Changes to a minibinder against an actinomycete glyoxalase

The surface this binder covered in the model was a short, alanine-rich helix of an actinomycete glyoxalase, together with the loop after it and part of a neighbouring strand. Small and apolar side chains formed its middle, and charged ones lay around the rim. The binder, a helical miniprotein of 68 residues, met it with its second and third helices. Every structure and outcome described here was computed, and none was measured.

Target sequence: MTSPIHLHSTVLGAPDPQQLARFYANLLGWELGDDDREWATIASPTGGGKLSFQLEENFERPVWPEEPGRQQMMMHLDLKVDDLARAAAHAAECGAKRASHQPQDDVIVFFDPAGHPFCLFEN

Starting binder sequence: NGGRNMKGLTREQMKEILKEIKEAVKDEPELENVAETLIEEIEEDKGSVKKYEDLVEDVVERYEKIKQ

On binder helix 2, Asn33, Val34 and Thr37 lay over target Ala92, and Glu40, Glu41 and Glu44 formed salt bridges with target Arg98. On helix 3, Lys51, Tyr52 and Leu55 gathered around target Ala85, while Arg62 paired with target Glu93. A script chose the changes, all of them in the binder. Each mutant was built on the best design so far, the incumbent, and compared with it.

1. Carrying N33W/E44W/R62N, the binder was greatly impaired in predicted binding. On helix 2, Asn33 had hydrogen-bonded to the backbone of target Ala92 and Ala96, and Glu44 had paired with target Arg98; on helix 3, Arg62 had paired with target Glu93. The mutant could not be placed reliably. Two bulky indoles and a short amide could hardly be expected to reproduce those polar interactions, although the blame could not be divided among them.

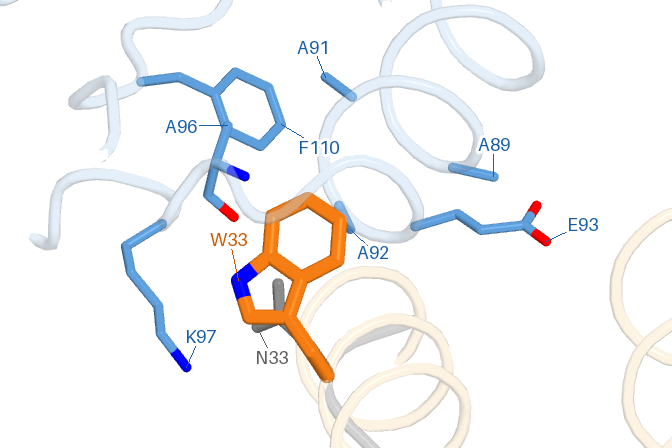
N33W laid onto the earlier design's pose near target Ala92, Ala96 and Lys97, with the old side chain gray, the new one orange and target residues blue. Throughout, dashed lines are the polar contacts of just the one model drawn; the description keeps to bonds found in a majority of the models.

2. Relative to the incumbent, E30H/E41G/R62I was predicted to bind about the same, and it was not kept. Glu30, on helix 2, had sat near the like charge of target Glu93, whereas His30 hydrogen-bonded to that residue's backbone. Gly41 gave up the glutamate's salt bridge with target Arg98 and its packing against Ile108, and Ile62 made no lasting contact. A gain at position 30 may have offset the losses, or those two salt bridges may have mattered little.

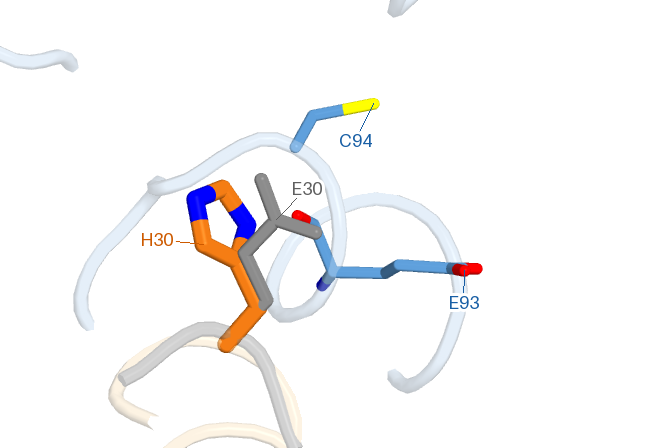
E30H beside target Glu93 and Cys94.

3. In the E30K/L38A/E41Q mutant, the modelled interaction with the target was weakened. Lys30 removed the like charge beside target Glu93, Ala38 shortened a helix 2 leucine that had only grazed target Ala89, and Gln41 lacked the charge to pair with target Arg98. No dependable complex emerged. Since Leu38 had so little to do with the target, it may have been supporting the binder's own fold, but it was never changed alone.

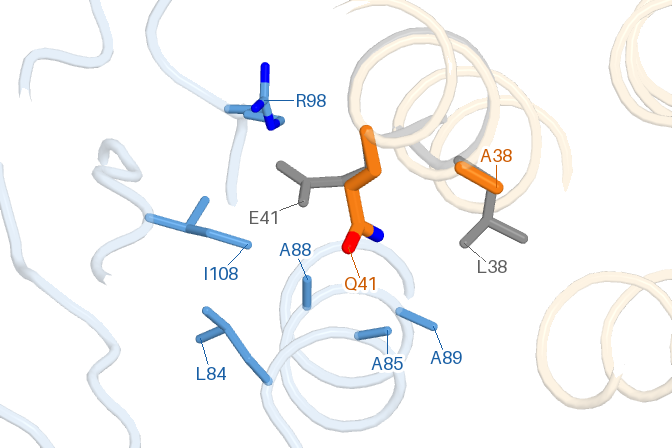
E41Q and L38A with target Ala89, Arg98 and Ile108.

4. Predicted affinity following E30N/E41K/R62K decreased against the incumbent. Asn30 neutralised the acid near target Glu93, and Lys62 kept the charge that had paired with it. Lys41, however, put a positive charge where a glutamate had bridged to target Arg98. Repulsion there was a plausible cause, though the binding mode was too uncertain to show it.

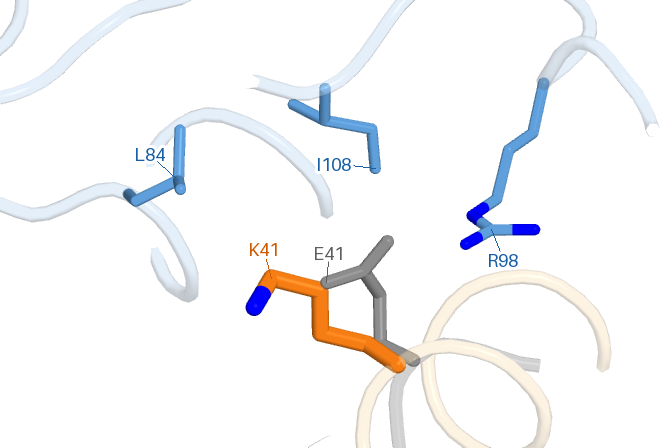
E41K near target Leu84, Arg98 and Ile108.

5. With V34I/T37F/K46Y, the binder was severely impaired in computed binding, and its position on the target was unresolved. Val34 had rested on target Ala92 and Glu93, and Thr37 had fitted against Ala88, Ala92 and Phe110, whereas Lys46, in a binder loop, had only brushed target Asp105. An alanine-rich face lets a partner helix come very close, so the larger side chains, particularly Phe37, may have held the helices apart.

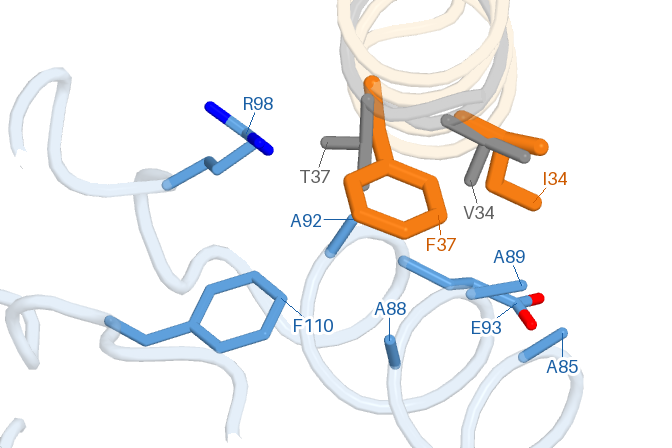
T37F and V34I facing target Ala88, Ala92, Glu93 and Phe110.

6. Against the incumbent, E30D was expected to bind worse. Aspartate preserved the negative charge that Glu30 had held near target Glu93, but on a shorter side chain with less freedom to turn away. It is also a poorer helix former. Either property could have contributed, but the prediction gave no trustworthy arrangement in which to check.

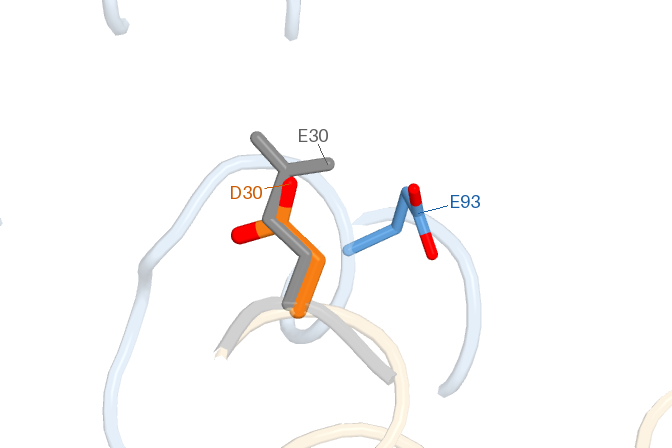
E30D next to target Glu93.

7. In the V34P mutant, the predicted interaction was greatly weakened, with no well-defined complex. Val34 had packed against target Ala92 and Glu93 from within helix 2. Proline lacks the amide hydrogen that a helix uses and constrains the backbone, so it probably distorted the segment that also presented binder Asn33 and Thr37.

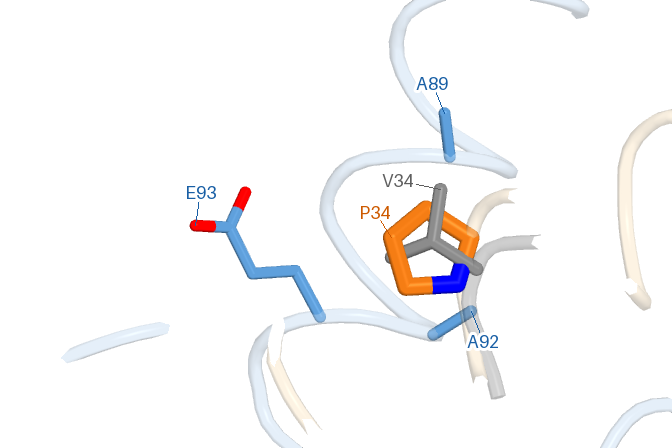
V34P opposite target Ala89, Ala92 and Glu93.

8. Computed affinity following N33S fell sharply, and the binder no longer docked convincingly. Besides hydrogen-bonding to the backbone of target Ala92 and Ala96, Asn33 had packed against Ala92 and Lys97. Serine can hydrogen-bond too, but it is shorter and probably could not span both backbone sites. As this change came alone, it was direct evidence that the modelled interface depended on the asparagine.

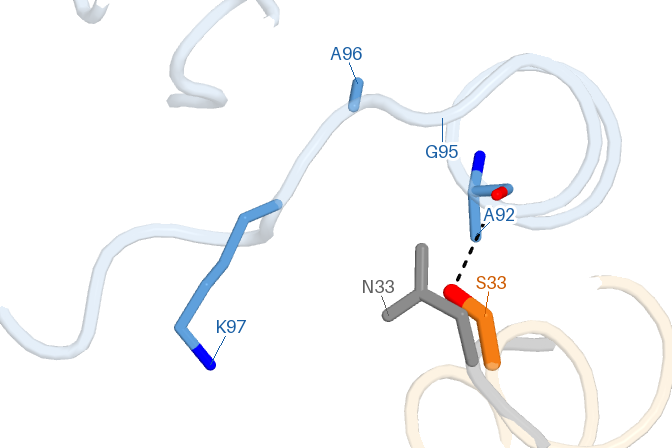
N33S near target Ala92, Gly95, Ala96 and Lys97.

9. Carrying R4N, the binder was greatly improved in predicted binding, and this mutant became the incumbent. Position 4 lay in the binder's N-terminal loop, where neither arginine nor asparagine made a persistent contact with the target. The contacts therefore did not explain the gain. An indirect effect on the binder's conformation or overall charge was possible.

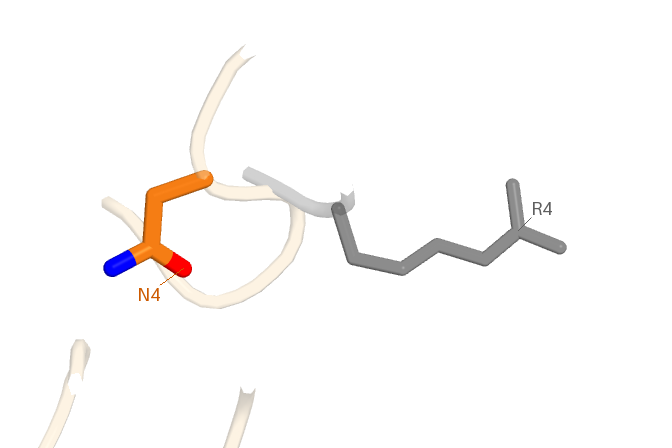
R4N, with no target residue close enough to be drawn.

10. Relative to the new incumbent, T37N/E41V/R62A was predicted to bind far worse. Asn37 put a polar amide where threonine had fitted against target Ala88, Ala92 and Phe110. Val41 and Ala62 could not form the salt bridges with target Arg98 and Glu93, and no credible pose was found. Mutant 2 had lost both bridges at no net cost, which cast some suspicion on Asn37 without isolating it.

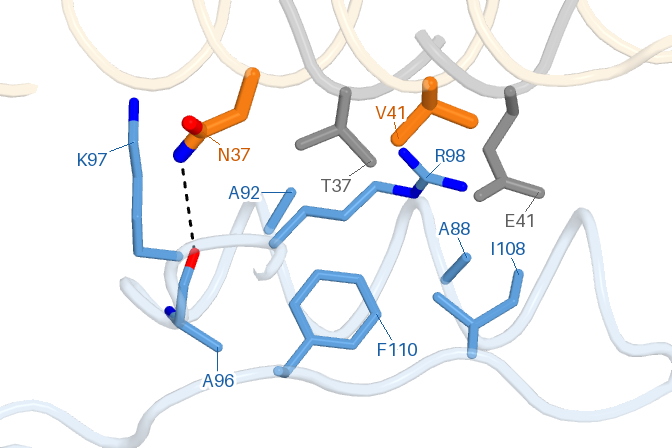
T37N and E41V with target Ala88, Ala92, Arg98, Ile108 and Phe110.

11. In the N33L/T37N/L55V mutant, the computed interaction was much weakened. Leu33 had no polar group for the target backbone at Ala92 and Ala96, and Asn37 again replaced the threonine at the apolar centre. On helix 3, Val55 shortened a leucine that had packed against target Ala85 and Arg86. The complex was poorly defined, consistent with the earlier replacements of Asn33, although any of the three changes could have contributed.

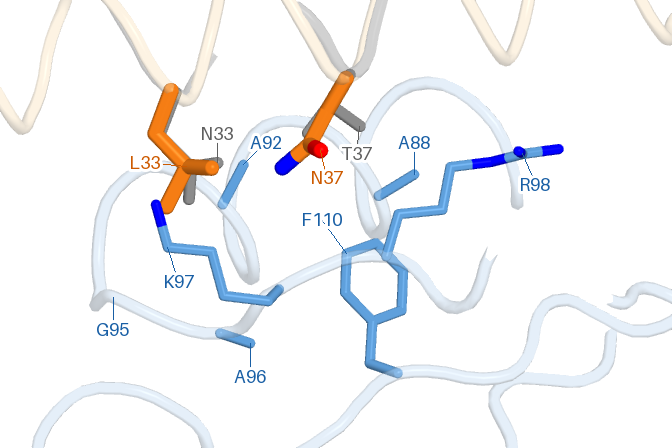
T37N and N33L laid onto the earlier design's pose near target Ala88, Ala92, Ala96 and Phe110.

12. Predicted affinity following E40W/E41L/L55M decreased steeply. Trp40 exchanged a salt bridge with target Arg98 for packing against Arg98, Gln102 and Ile108. Leu41 lay against target Ala85 and Ala88, away from the glutamate's partners Arg98 and Ile108, and Met55 kept Arg86 but left Ala85. Unchanged binder residues suffered too: Thr37 lost target Phe110, Glu44 lost Arg98, and Lys51 lost Ala85. The binder appeared to have shifted, perhaps to accommodate the tryptophan, and no acid remained paired with Arg98.

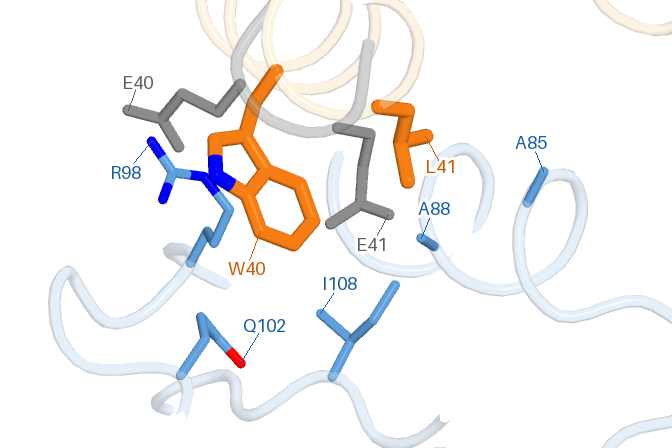
E41L and E40W among target Ala85, Ala88, Arg98, Gln102 and Ile108.

13. With Y52E, the binder was heavily impaired in modelled binding and had no reliable position on the target. Tyr52, on helix 3, had packed against target Ala85. Glutamate replaced a broad aromatic surface with a charge that an alanine methyl could do nothing to satisfy. The ring may also have helped hold the binder's own helices together.

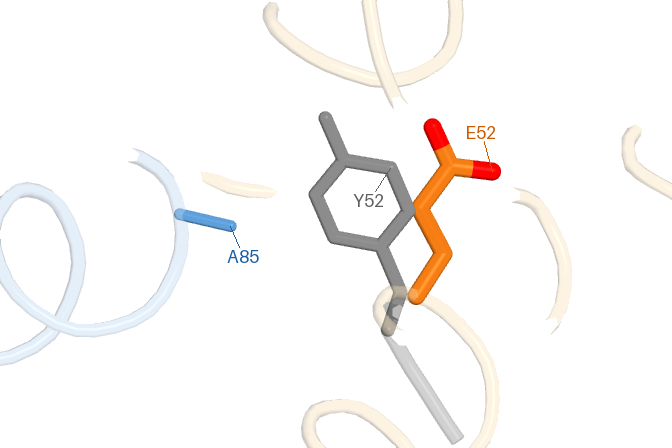
Y52E beside target Ala85.

14. Against the incumbent, K46Q/Y52F/R62K was expected to bind far worse. Gln46 replaced the loop lysine at the fringe of target Asp105, Phe52 retained the ring that had met target Ala85, and Lys62 retained the charge that had paired with Glu93. Despite such conservative chemistry, the docking was uncertain. The tyrosine hydroxyl may have mattered, but the known contacts did not account for so large a loss.

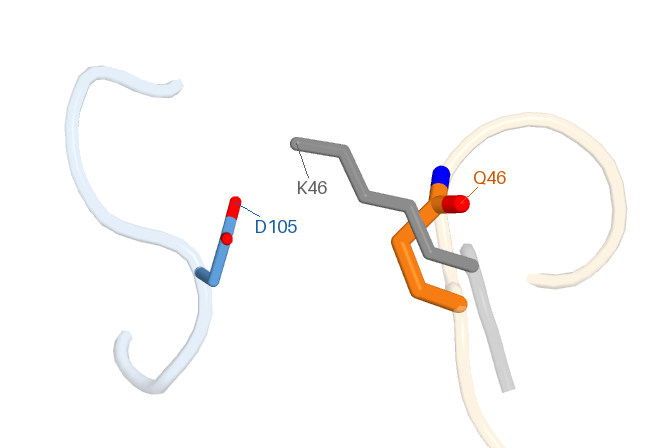
K46Q laid onto the earlier design's pose near target Asp105.

15. In the E30R/E41L mutant, the predicted interaction was strengthened, and both changes were carried forward. In the incumbent, Glu30 had only skimmed target Ala92 and Glu93. Arg30 hydrogen-bonded to the backbone of Glu93 and Cys94 and packed along them and Gly95. The carbonyls exposed at the end of a helix are natural partners for a guanidinium group, which probably suited this spot. Leu41 gave up the salt bridge with target Arg98 but kept apolar packing against Ile108. Unlike in mutant 12, binder Glu40 and Glu44 still paired with Arg98, which may have made the leucine affordable. Neither change could be credited separately.

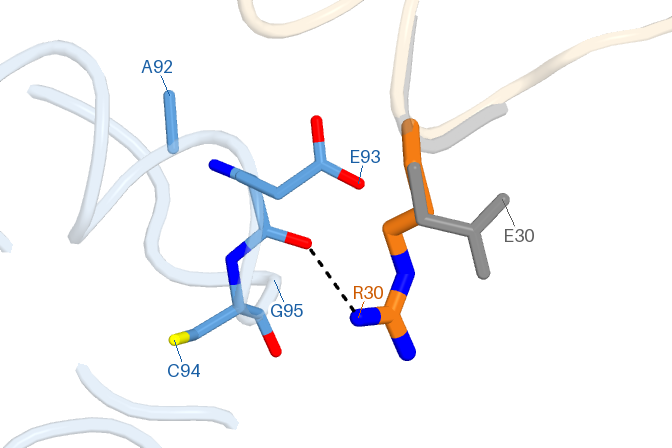
E30R with target Ala92, Glu93, Cys94 and Gly95.

16. Computed affinity following E40D/K51M/R62F dropped far below the incumbent's. Asp40 retained both the packing and the salt bridge with target Arg98. Met51 left the lysine's partner, target Ala85, for Asp83 and Arg86, while Phe62 lost the bridge to Glu93 and found no replacement. Elsewhere, binder Leu41 picked up target Ala85 and Ala88, and Lys46 picked up Asp105, but Arg30 lost its packing on Glu93 and Thr37 left Phe110. The movements of Leu41 and Thr37 echoed mutant 12, suggesting that new peripheral contacts were poor compensation for a disturbed centre.

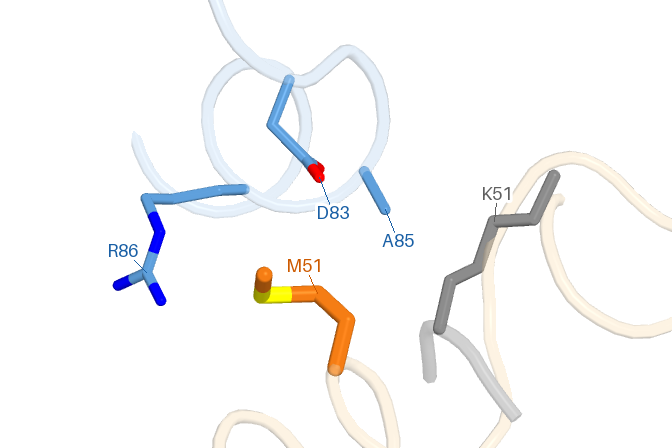
K51M near target Asp83, Ala85 and Arg86.

17. Carrying K15I/K19E/R62K, the binder was improved in predicted binding and took over as the incumbent. Positions 15 and 19, on helix 1, had no stable contact with the target before or after, and Lys62 preserved the arginine's salt bridge with target Glu93. Binder Arg30 and Glu40 even lost their packing against target Glu93 and Arg98, respectively, so the contacts offered no explanation. R62K had also appeared in the less favourable mutants 4 and 14, and the benefit may instead have come indirectly from helix 1.

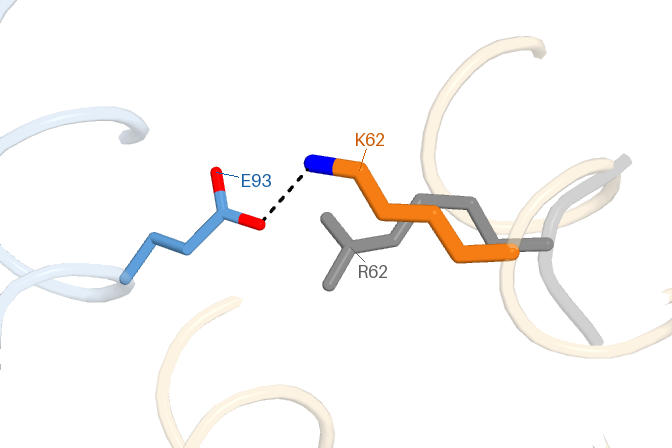
R62K beside target Glu93.

18. Relative to the incumbent, R30M/D58Q was predicted to bind worse. Met30 still touched target Gly95, but it lost the arginine's packing on Cys94 and its hydrogen bonds to the backbone of Glu93 and Cys94. On helix 3, Asp58 had formed a salt bridge with target Arg86, whereas Gln58 made no sustained contact. Each change removed polar interactions from an edge of the site, and either or both could have caused the decline.

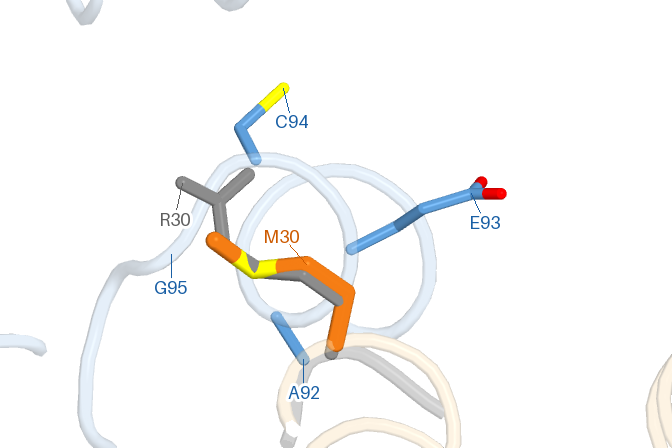
R30M with target Ala92, Glu93, Cys94 and Gly95.

The best design overall was mutant 17, which carried R4N/K15I/K19E/E30R/E41L/R62K. It was predicted to bind far better than the starting design, and its interface was modelled with confidence.

Final binder sequence: NGGNNMKGLTREQMIEILEEIKEAVKDEPRLENVAETLIELIEEDKGSVKKYEDLVEDVVEKYEKIKQ

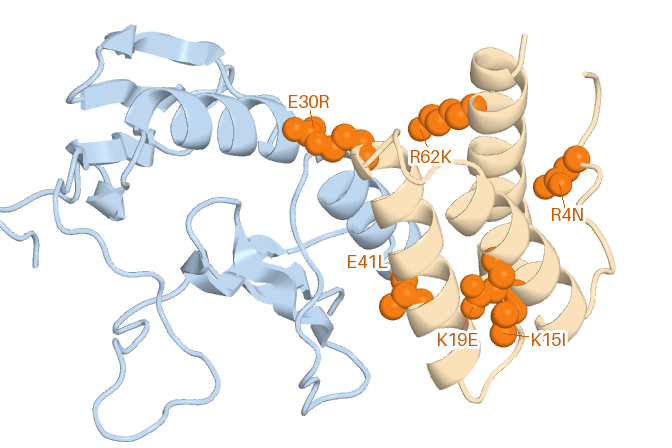
The whole final complex, with the target pale blue, the binder pale orange and the side chains that differ from the start shown as orange spheres.

The predictions favoured a binder that laid compact side chains on the target's alanine face and supplied polar partners around it. At the centre, that meant binder Asn33 hydrogen-bonding to the backbone of target Ala92 and Ala96, Val34 on Ala92, and Thr37 against Ala88, Ala92 and Phe110. On helix 3, the better designs kept Lys51, the aromatic Tyr52 and Leu55 around target Ala85.

At the rim, the models preferred a long hydrogen-bond donor such as arginine at binder position 30, reaching the backbone of target Glu93 and Cys94. They accepted leucine at 41 against target Ile108 when acids at 40 and 44 still served Arg98. The best design also paired Asp58 with target Arg86 and Lys62 with Glu93, although a salt bridge from 62 was not always needed.

The clearest changes to avoid were serine at 33, proline at 34, glutamate at 52 and aspartate at 30, each predicted to be harmful on its own. Bulky aromatics at 33, 37, 40 or 44 and lysine at 41 were disfavoured only in combinations, so the case against them was less certain. The binder's N-terminal loop, and possibly helix 1, also influenced predicted binding, for reasons the interface did not reveal.